Researcher: The target is SdhE, an FAD assembly factor from Pseudomonadota. The site is a mostly helical surface with adjoining loops, and the binder is an antibody Fv.

Target: MSEPSQSRFKRLLFRAHHMGSNENDILFGRFAARRLSSFTPEQLDRFELLLGQTDSDLFDWVTGKSPVPAEFDHDVMAMIRTFVQTEASVP

Starting Fv: VH: EVQLVQSGAEVKKPGASVKVSCKASGYNFTKYVIHWVRQAPGQGLEWIGYILAILDIRTYRRKFQGRVTMTADTSTSTVYMELSSLRSEDTAVYYCARNDDEIKHYGDLAYWGQGTLVTVSS VL: DVQVTQSPSSLSASVGDRVTITCRSSQSIDDEYGYSSLSWYLHKPGKAPQLLIYEVSNRASGVPDRFSGSGSGTDFTLTISSLQPEDFATYYCQQSDFHTSTFGQGTKVEIK

Predicted starting complex, target first:
Amino acid sequence: MSEPSQSRFKRLLFRAHHMGSNENDILFGRFAARRLSSFTPEQLDRFELLLGQTDSDLFDWVTGKSPVPAEFDHDVMAMIRTFVQTEASVP
Amino acid sequence: EVQLVQSGAEVKKPGASVKVSCKASGYNFTKYVIHWVRQAPGQGLEWIGYILAILDIRTYRRKFQGRVTMTADTSTSTVYMELSSLRSEDTAVYYCARNDDEIKHYGDLAYWGQGTLVTVSS
Amino acid sequence: DVQVTQSPSSLSASVGDRVTITCRSSQSIDDEYGYSSLSWYLHKPGKAPQLLIYEVSNRASGVPDRFSGSGSGTDFTLTISSLQPEDFATYYCQQSDFHTSTFGQGTKVEIK
Repeated sequence: MSEPSQSRFKRLLFRAHHMGSNENDILFGRFAARRLSSFTPEQLDRFELLLGQTDSDLFDWVTGKSPVPAEFDHDVMAMIRTFVQTEASVP
Repeated sequence: EVQLVQSGAEVKKPGASVKVSCKASGYNFTKYVIHWVRQAPGQGLEWIGYILAILDIRTYRRKFQGRVTMTADTSTSTVYMELSSLRSEDTAVYYCARNDDEIKHYGDLAYWGQGTLVTVSS
Repeated sequence: DVQVTQSPSSLSASVGDRVTITCRSSQSIDDEYGYSSLSWYLHKPGKAPQLLIYEVSNRASGVPDRFSGSGSGTDFTLTISSLQPEDFATYYCQQSDFHTSTFGQGTKVEIK
């Protein structure tokens, strides 16, 4: 989908805050609010695909309860996992 | 079925701390955000902050940053709000609250505790 | 921090009257970094607040249809189409985003 980067940015912020569970809404919403403005288009693509996964899978991957599948073992996943360990509780 | 039951009234002197509890029942409280809201006499409602126990995440209103601490005890299904360096203007009824499952926004508070009066007097 | 101002501060009304209360926010609910919610609460002395309206216009479970909410941007309205005896209370609007929340100062609805 081709759209102005401001419009895409706004849409992905909205999706990150509406994952469907309190924990994922806060986790992904805080991550997106803090980091998404610095993403390349390719990093935005990766993030968008992650947002399409089930809440349970995402939570287990980013918190380390389950191993990350090879297809999602990329720089954006690494950023999210680091965020969970170091920055998620900081407003 | 969802219930939030708070600890009893407290009387404190200026400079002391108070720790108010909110015991949750009827749901898995660790997966829901618990907010704290207060109302001073003759004043409106004032949001203090929230805690999400499953991720150990807290957010406080800026004016309370440094004076408020929220904690959770999963073994007793209880959330605590501790306010330090109390002043007379901290006299208020303190409420814990959470959203409903059908409401998308976790800041829209459908279930409330009964309130805890904290009085700060010299 | 977002500032939220209600108008009027108080009003007197009779059973059966139509009542409107307005809420004005210093920051648009249409903010592009996420979503904000605008909600309305009823509060009576000695009782916990009761959620009436969430996300501008949705009635919370069990709330009678005489309560309606509307608005956009920075300006919002709660309407009570025909005031009932149990509606004499203080009403609060609230704007929340994902990280903070702000209540208006309240509007007291009293018996005329």

Modeller: Every structure and binding outcome here is computed, not measured. HC and LC mark the antibody's heavy and light chains, each numbered sequentially; residues without a chain label are SdhE's.

Researcher: What does HC Val33Thr do? The valine meets Ile26 and hydrogen-bonds through its backbone to Asn22.

Modeller: Predicted affinity hardly changes, so the start remains the incumbent. Threonine only grazes Ile26, but HC Lys31 and HC Asn99 now bond to Asn22, perhaps compensating.

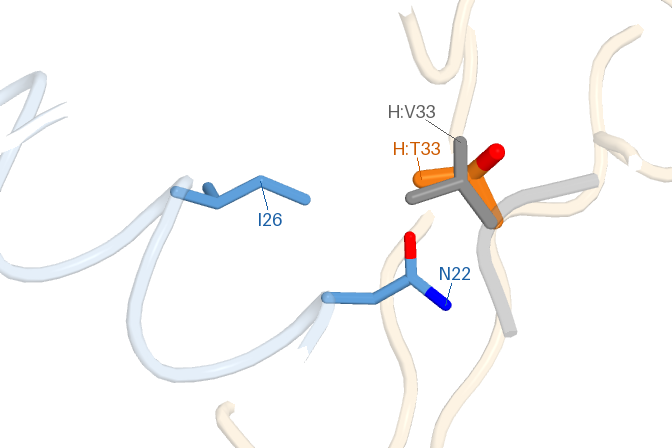
HC Val33Thr beside Asn22 and Ile26, with the old side chain gray, the new orange and target residues blue. Here and below, any dashes link polar atoms that lie close in one sampled model; a bond that most other predictions lack is treated as absent in the text.

Researcher: And HC Arg58Thr, where the arginine's backbone bonds to Arg30?

Modeller: It comes out level in the prediction and is not kept. Threonine just brushes Arg30 and Ser89, suggesting that bond is dispensable here.

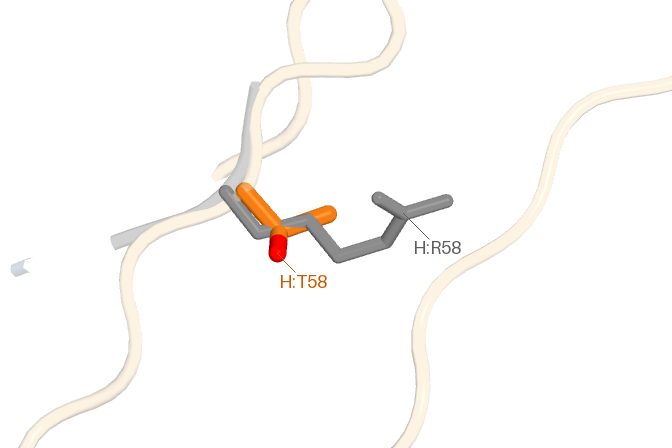
HC Arg58Thr, with no target residue near enough to draw.

Researcher: What about HC Ile54Leu/LC Phe98Ile/LC Ser101Val? The isoleucine touches Phe59, the phenylalanine His17, and the serine nothing consistently.

Modeller: This is a poorer predicted binder, so the start stays. HC Leu54 adds Glu23, LC Ile98 adds Gly29 and Arg30, and LC Val101 stays unengaged, while LC Tyr35 loses His18. These contacts don't readily explain the decline.

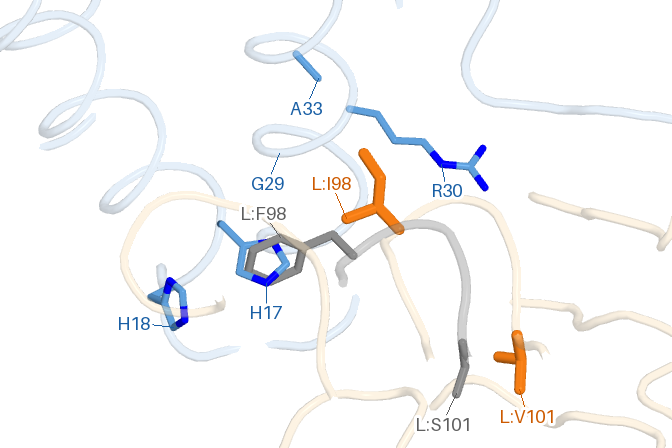
LC Phe98Ile/LC Ser101Val with His17, His18, Gly29, Arg30 and Ala33.

Researcher: Take HC Asn99Ser/LC Tyr35His. The asparagine grazes Asn22; the tyrosine lies against Phe14, His17 and His18.

Modeller: The design is far less likely to bind, by the model, and is dropped. It cannot be placed reliably on SdhE. Losing the tyrosine's broad contact may matter, but either edit could be responsible.

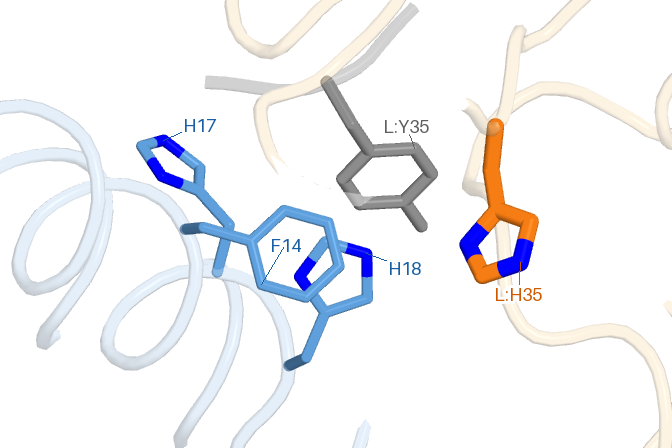
LC Tyr35His laid onto the incumbent's pose, with Phe14, His17 and His18.

Researcher: How does HC Asp56Asn/HC Tyr106Val fare? The aspartate skims Ser89, and the tyrosine rests on Ile26.

Modeller: Predicted affinity increases, making this the incumbent. HC Val106 still meets Ile26. HC Asn56 and HC Arg58 bond to Ala88's backbone, and the arginine reaches Pro91, though HC Val33 loses Asn22. Unlike aspartate, asparagine can donate a hydrogen bond to a carbonyl, which may suit SdhE's tail, but this design doesn't separate the edits.

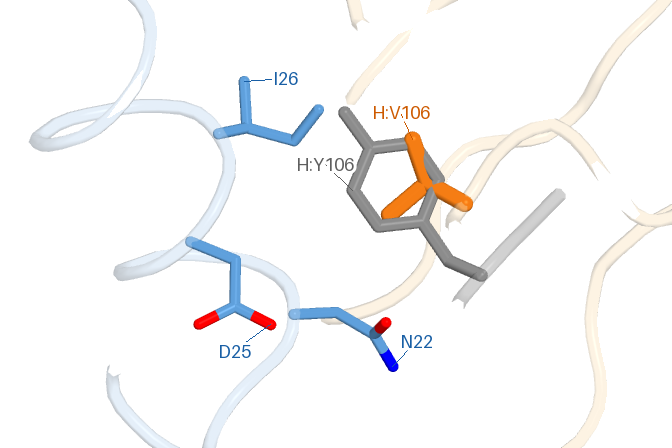
HC Tyr106Val with Asn22, Asp25 and Ile26.

Researcher: Consider HC Ile54Tyr/HC Ile57Tyr/LC Tyr35His. HC Ile54 touches Phe59; HC Ile57 touches Ile26, Arg30 and Glu87; LC Tyr35 touches His17.

Modeller: It comes out behind in the prediction and is set aside. HC Tyr54 adds Glu23, HC Tyr57 meets Ile26 and Ala88 and bonds to Arg30, and LC His35 keeps His17. However, HC Tyr50 loses its bond to Arg30, and HC Asn56 its bond to Ala88. The larger rings may crowd CDR-H2.

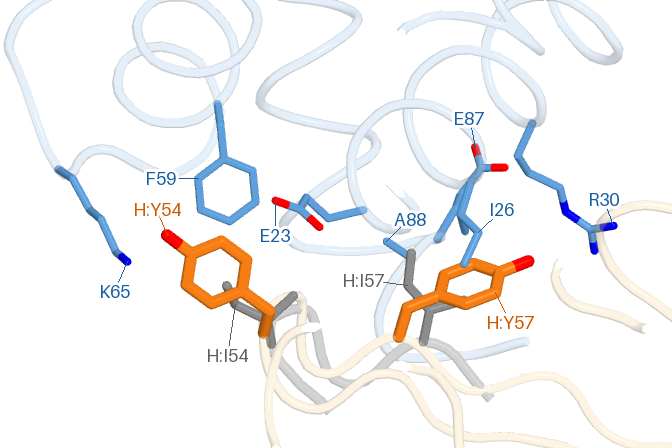
HC Ile54Tyr/HC Ile57Tyr with surrounding residues including Glu23, Ile26, Arg30, Phe59 and Ala88.

Researcher: And LC Glu32Tyr/LC His99Glu? The glutamate forms a salt bridge with Lys10, and the histidine hydrogen-bonds to Arg30.

Modeller: This is a better predicted binder and becomes the incumbent. LC Tyr32 lies along Lys10, Arg11 and Phe14, while LC Glu99 forms salt bridges with Arg30 and Arg34. LC Asp31 and LC Tyr33 also reach Phe14. Broader packing and matched charges plausibly outweigh losing the Lys10 bridge and both bonds to Ala88.

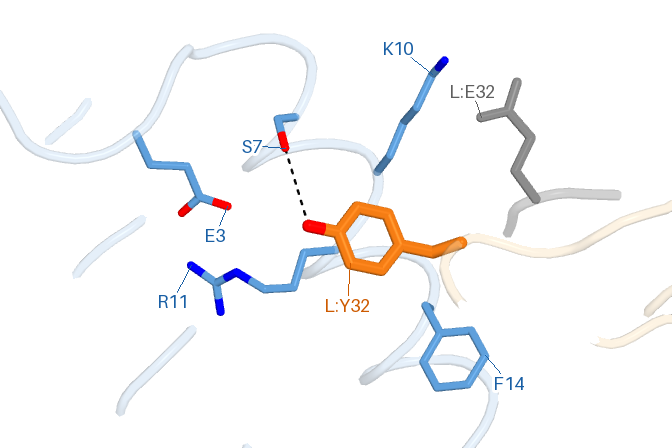
LC Glu32Tyr with Glu3, Ser7, Lys10, Arg11 and Phe14.

Researcher: What of HC Glu102Arg/HC Val106Arg? The glutamate has no lasting contact; the valine meets Asn22 and Ile26.

Modeller: The pair is expected to reduce affinity, so the incumbent stands. HC Arg106 keeps Ile26 and forms a salt bridge with Asp25, while HC Arg102 finds no partner. Added positive charge may be unwelcome near this arginine-rich site, but the contacts don't settle it.

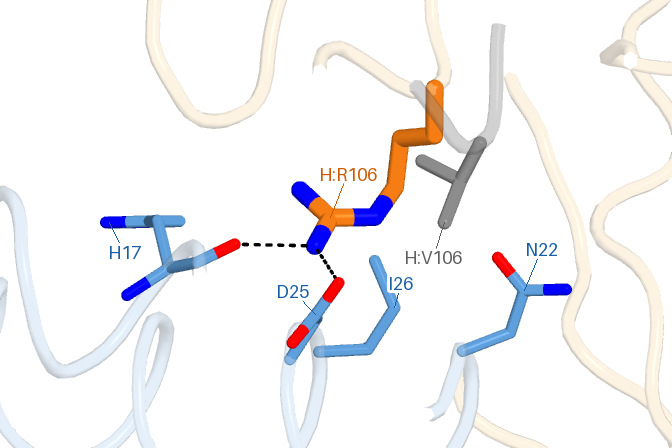
HC Val106Arg with His17, Asn22, Asp25 and Ile26.

Researcher: What happens with HC Val33Pro? The valine now only brushes Ile26.

Modeller: It comes out ahead in the prediction and is carried forward. Proline sits against both Asn22 and Ile26, and LC Tyr32 trades Phe14 for Ser7. The ring may fit more closely and stiffen CDR-H1 in a way threonine cannot.

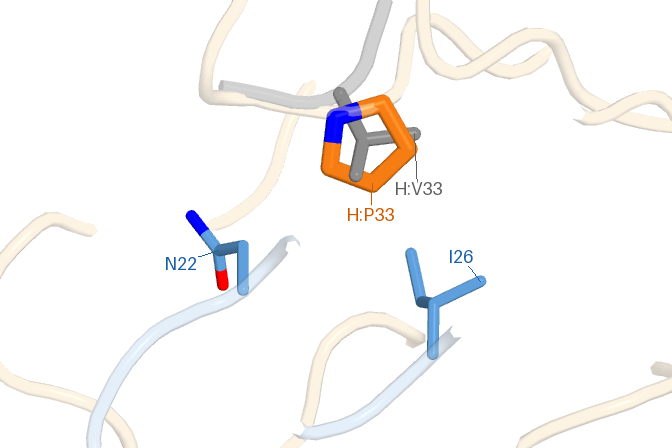
HC Val33Pro with Asn22 and Ile26.

Researcher: Take HC Ile54Trp/LC Tyr32Ser. The isoleucine touches Phe59; the tyrosine bonds to Glu3 and covers Ser7, Lys10 and Arg11.

Modeller: Predicted affinity decreases sharply, and neither edit is kept. Tryptophan adds Glu23, but serine gives up the tyrosine's contacts and merely grazes Leu13 and His17. HC Leu52 also loses Ile26. Uncovering the first helix probably hurts, though the bulky tryptophan may contribute.

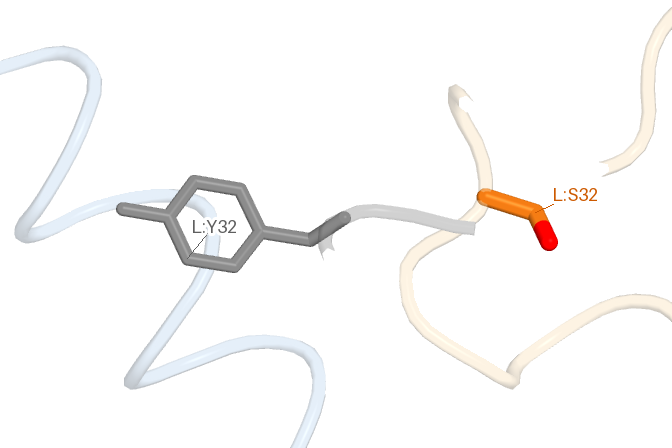
LC Tyr32Ser, with the old binder laid onto the new pose and no target residue near enough to draw.

Researcher: And HC Leu52Arg/HC Arg58Thr? The leucine meets Glu23 and Ile26; the arginine bonds to Arg30 and Ser89 and rests on Pro91.

Modeller: This is a much poorer predicted binder, so the incumbent holds. No dependable bound arrangement emerges. Since HC Arg58Thr alone is neutral in the starting design, suspicion falls on putting a charge against Ile26, although HC Arg58 now has more contacts to lose.

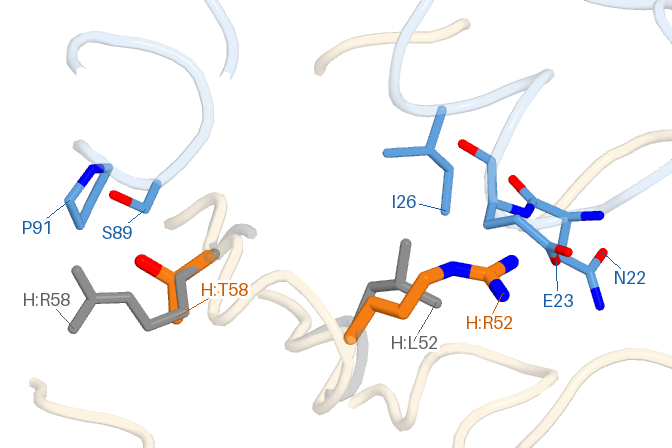
HC Leu52Arg/HC Arg58Thr laid onto the incumbent's pose, with Asn22, Glu23, Ile26, Ser89 and Pro91.

Researcher: What about HC Val106Tyr, replacing the valine against Asn22 and Ile26?

Modeller: It is about as likely to bind, by the model, and valine stays. Tyrosine meets Asp25 and Ile26, so either side chain seems adequate. That hints that HC Asp56Asn drives the earlier paired gain, though the background differs.

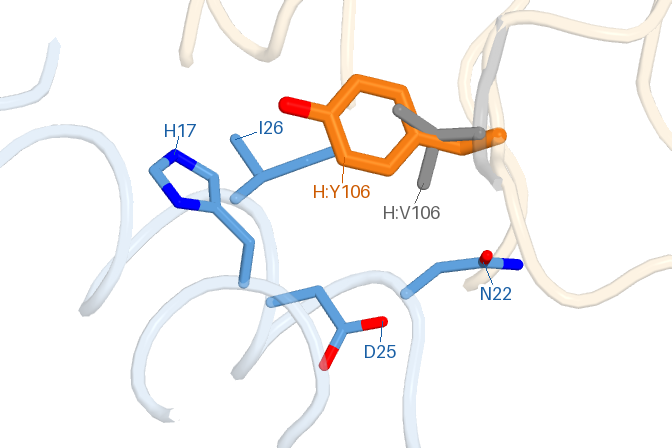
HC Val106Tyr with His17, Asn22, Asp25 and Ile26.

Researcher: Consider HC Leu55Pro/HC Arg58Ser. The leucine touches Leu27 and Phe59; the arginine engages Arg30, Ser89 and Pro91.

Modeller: Predicted affinity decreases, and the design is dropped. Proline keeps only Phe59, and serine only the backbone bond to Arg30. Thinner hydrophobic packing, release of the tail, or both could account for it.

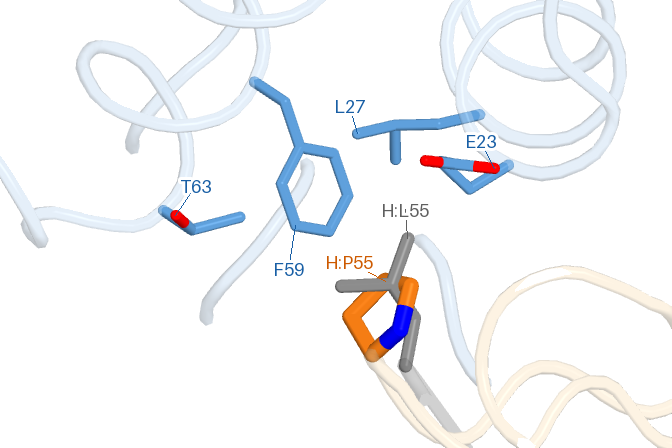
HC Leu55Pro with Glu23, Leu27, Phe59 and Thr63.

Researcher: How does HC Gly107Phe/HC Asp108Ile/LC Phe98Val fare? Neither HC residue has a stable target contact, and LC Phe98 touches His17.

Modeller: The edits are expected to enhance affinity, giving a new incumbent. LC Val98 nestles among Leu13, His17, Gly29 and Ala33. HC Asn56 regains Ala88, while HC Ile57 loses Ile26, Leu27 and Ala88. Valine may fit where a ring cannot, but the similar isoleucine appears in a poorer design. The new HC residues, still out of steady contact, could help by shaping CDR-H3.

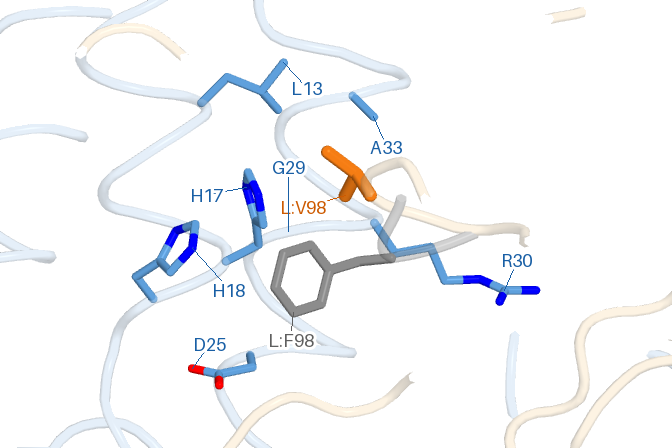
LC Phe98Val with surrounding residues including Leu13, His17, Gly29 and Ala33.

Researcher: And LC Glu99Tyr? The glutamate lies against Arg30 and forms a salt bridge with Arg34.

Modeller: Predicted affinity is essentially unchanged, so glutamate stays. Tyrosine hydrogen-bonds to Arg34 and to Arg30's backbone, apparently a fair exchange for the salt bridge.

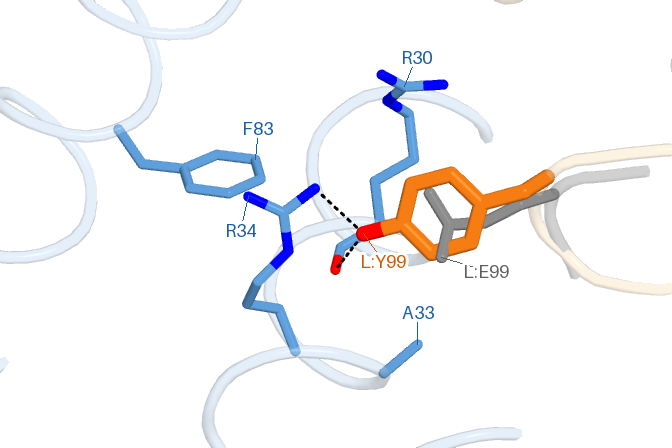
LC Glu99Tyr with Arg30, Ala33, Arg34 and Phe83.

Researcher: Which design is best overall?

Modeller: The one carrying HC Val33Pro/Asp56Asn/Tyr106Val/Gly107Phe/Asp108Ile and LC Glu32Tyr/Phe98Val/His99Glu. It is a far better predicted binder than the start, with a confidently modelled interface.

Its sequence: VH: EVQLVQSGAEVKKPGASVKVSCKASGYNFTKYPIHWVRQAPGQGLEWIGYILAILNIRTYRRKFQGRVTMTADTSTSTVYMELSSLRSEDTAVYYCARNDDEIKHVFILAYWGQGTLVTVSS VL: DVQVTQSPSSLSASVGDRVTITCRSSQSIDDYYGYSSLSWYLHKPGKAPQLLIYEVSNRASGVPDRFSGSGSGTDFTLTISSLQPEDFATYYCQQSDVETSTFGQGTKVEIK

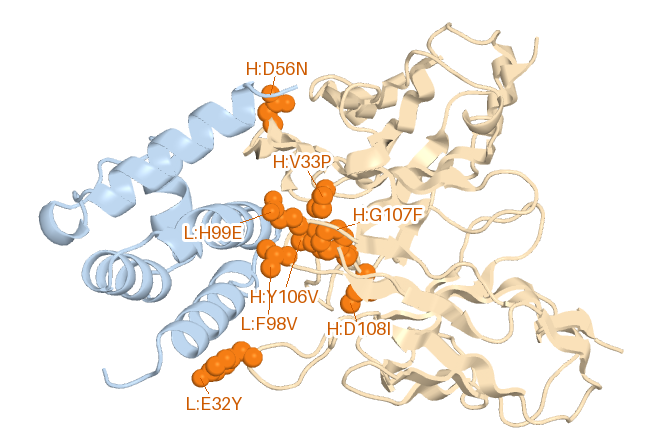
The final complex, with SdhE pale blue, the antibody pale orange and side chains that differ from the start as orange spheres.

Researcher: What does SdhE want from a binder?

Modeller: The predictions favor nonpolar cover over Ile26, Leu27 and Phe59, supplied by HC Pro33, Tyr50, Leu52, Ile54, Leu55 and Val106, with tyrosine equally acceptable at the last position. Around that, they favor HC Lys31 pairing with Glu23, HC Asn56 and HC Arg58 bonding to the tail's backbone, and an aromatic at LC 32 along the first helix. LC 99 can offer glutamate or tyrosine to Arg30 and Arg34, and LC 98 may prefer a compact hydrophobic residue.

They disfavor designs with arginine at HC 52 or 106, large rings at HC 54 or 57, proline at HC 55, serine at LC 32 or histidine at LC 35. Each of those warnings rests on combined edits, so no single residue is established as the cause.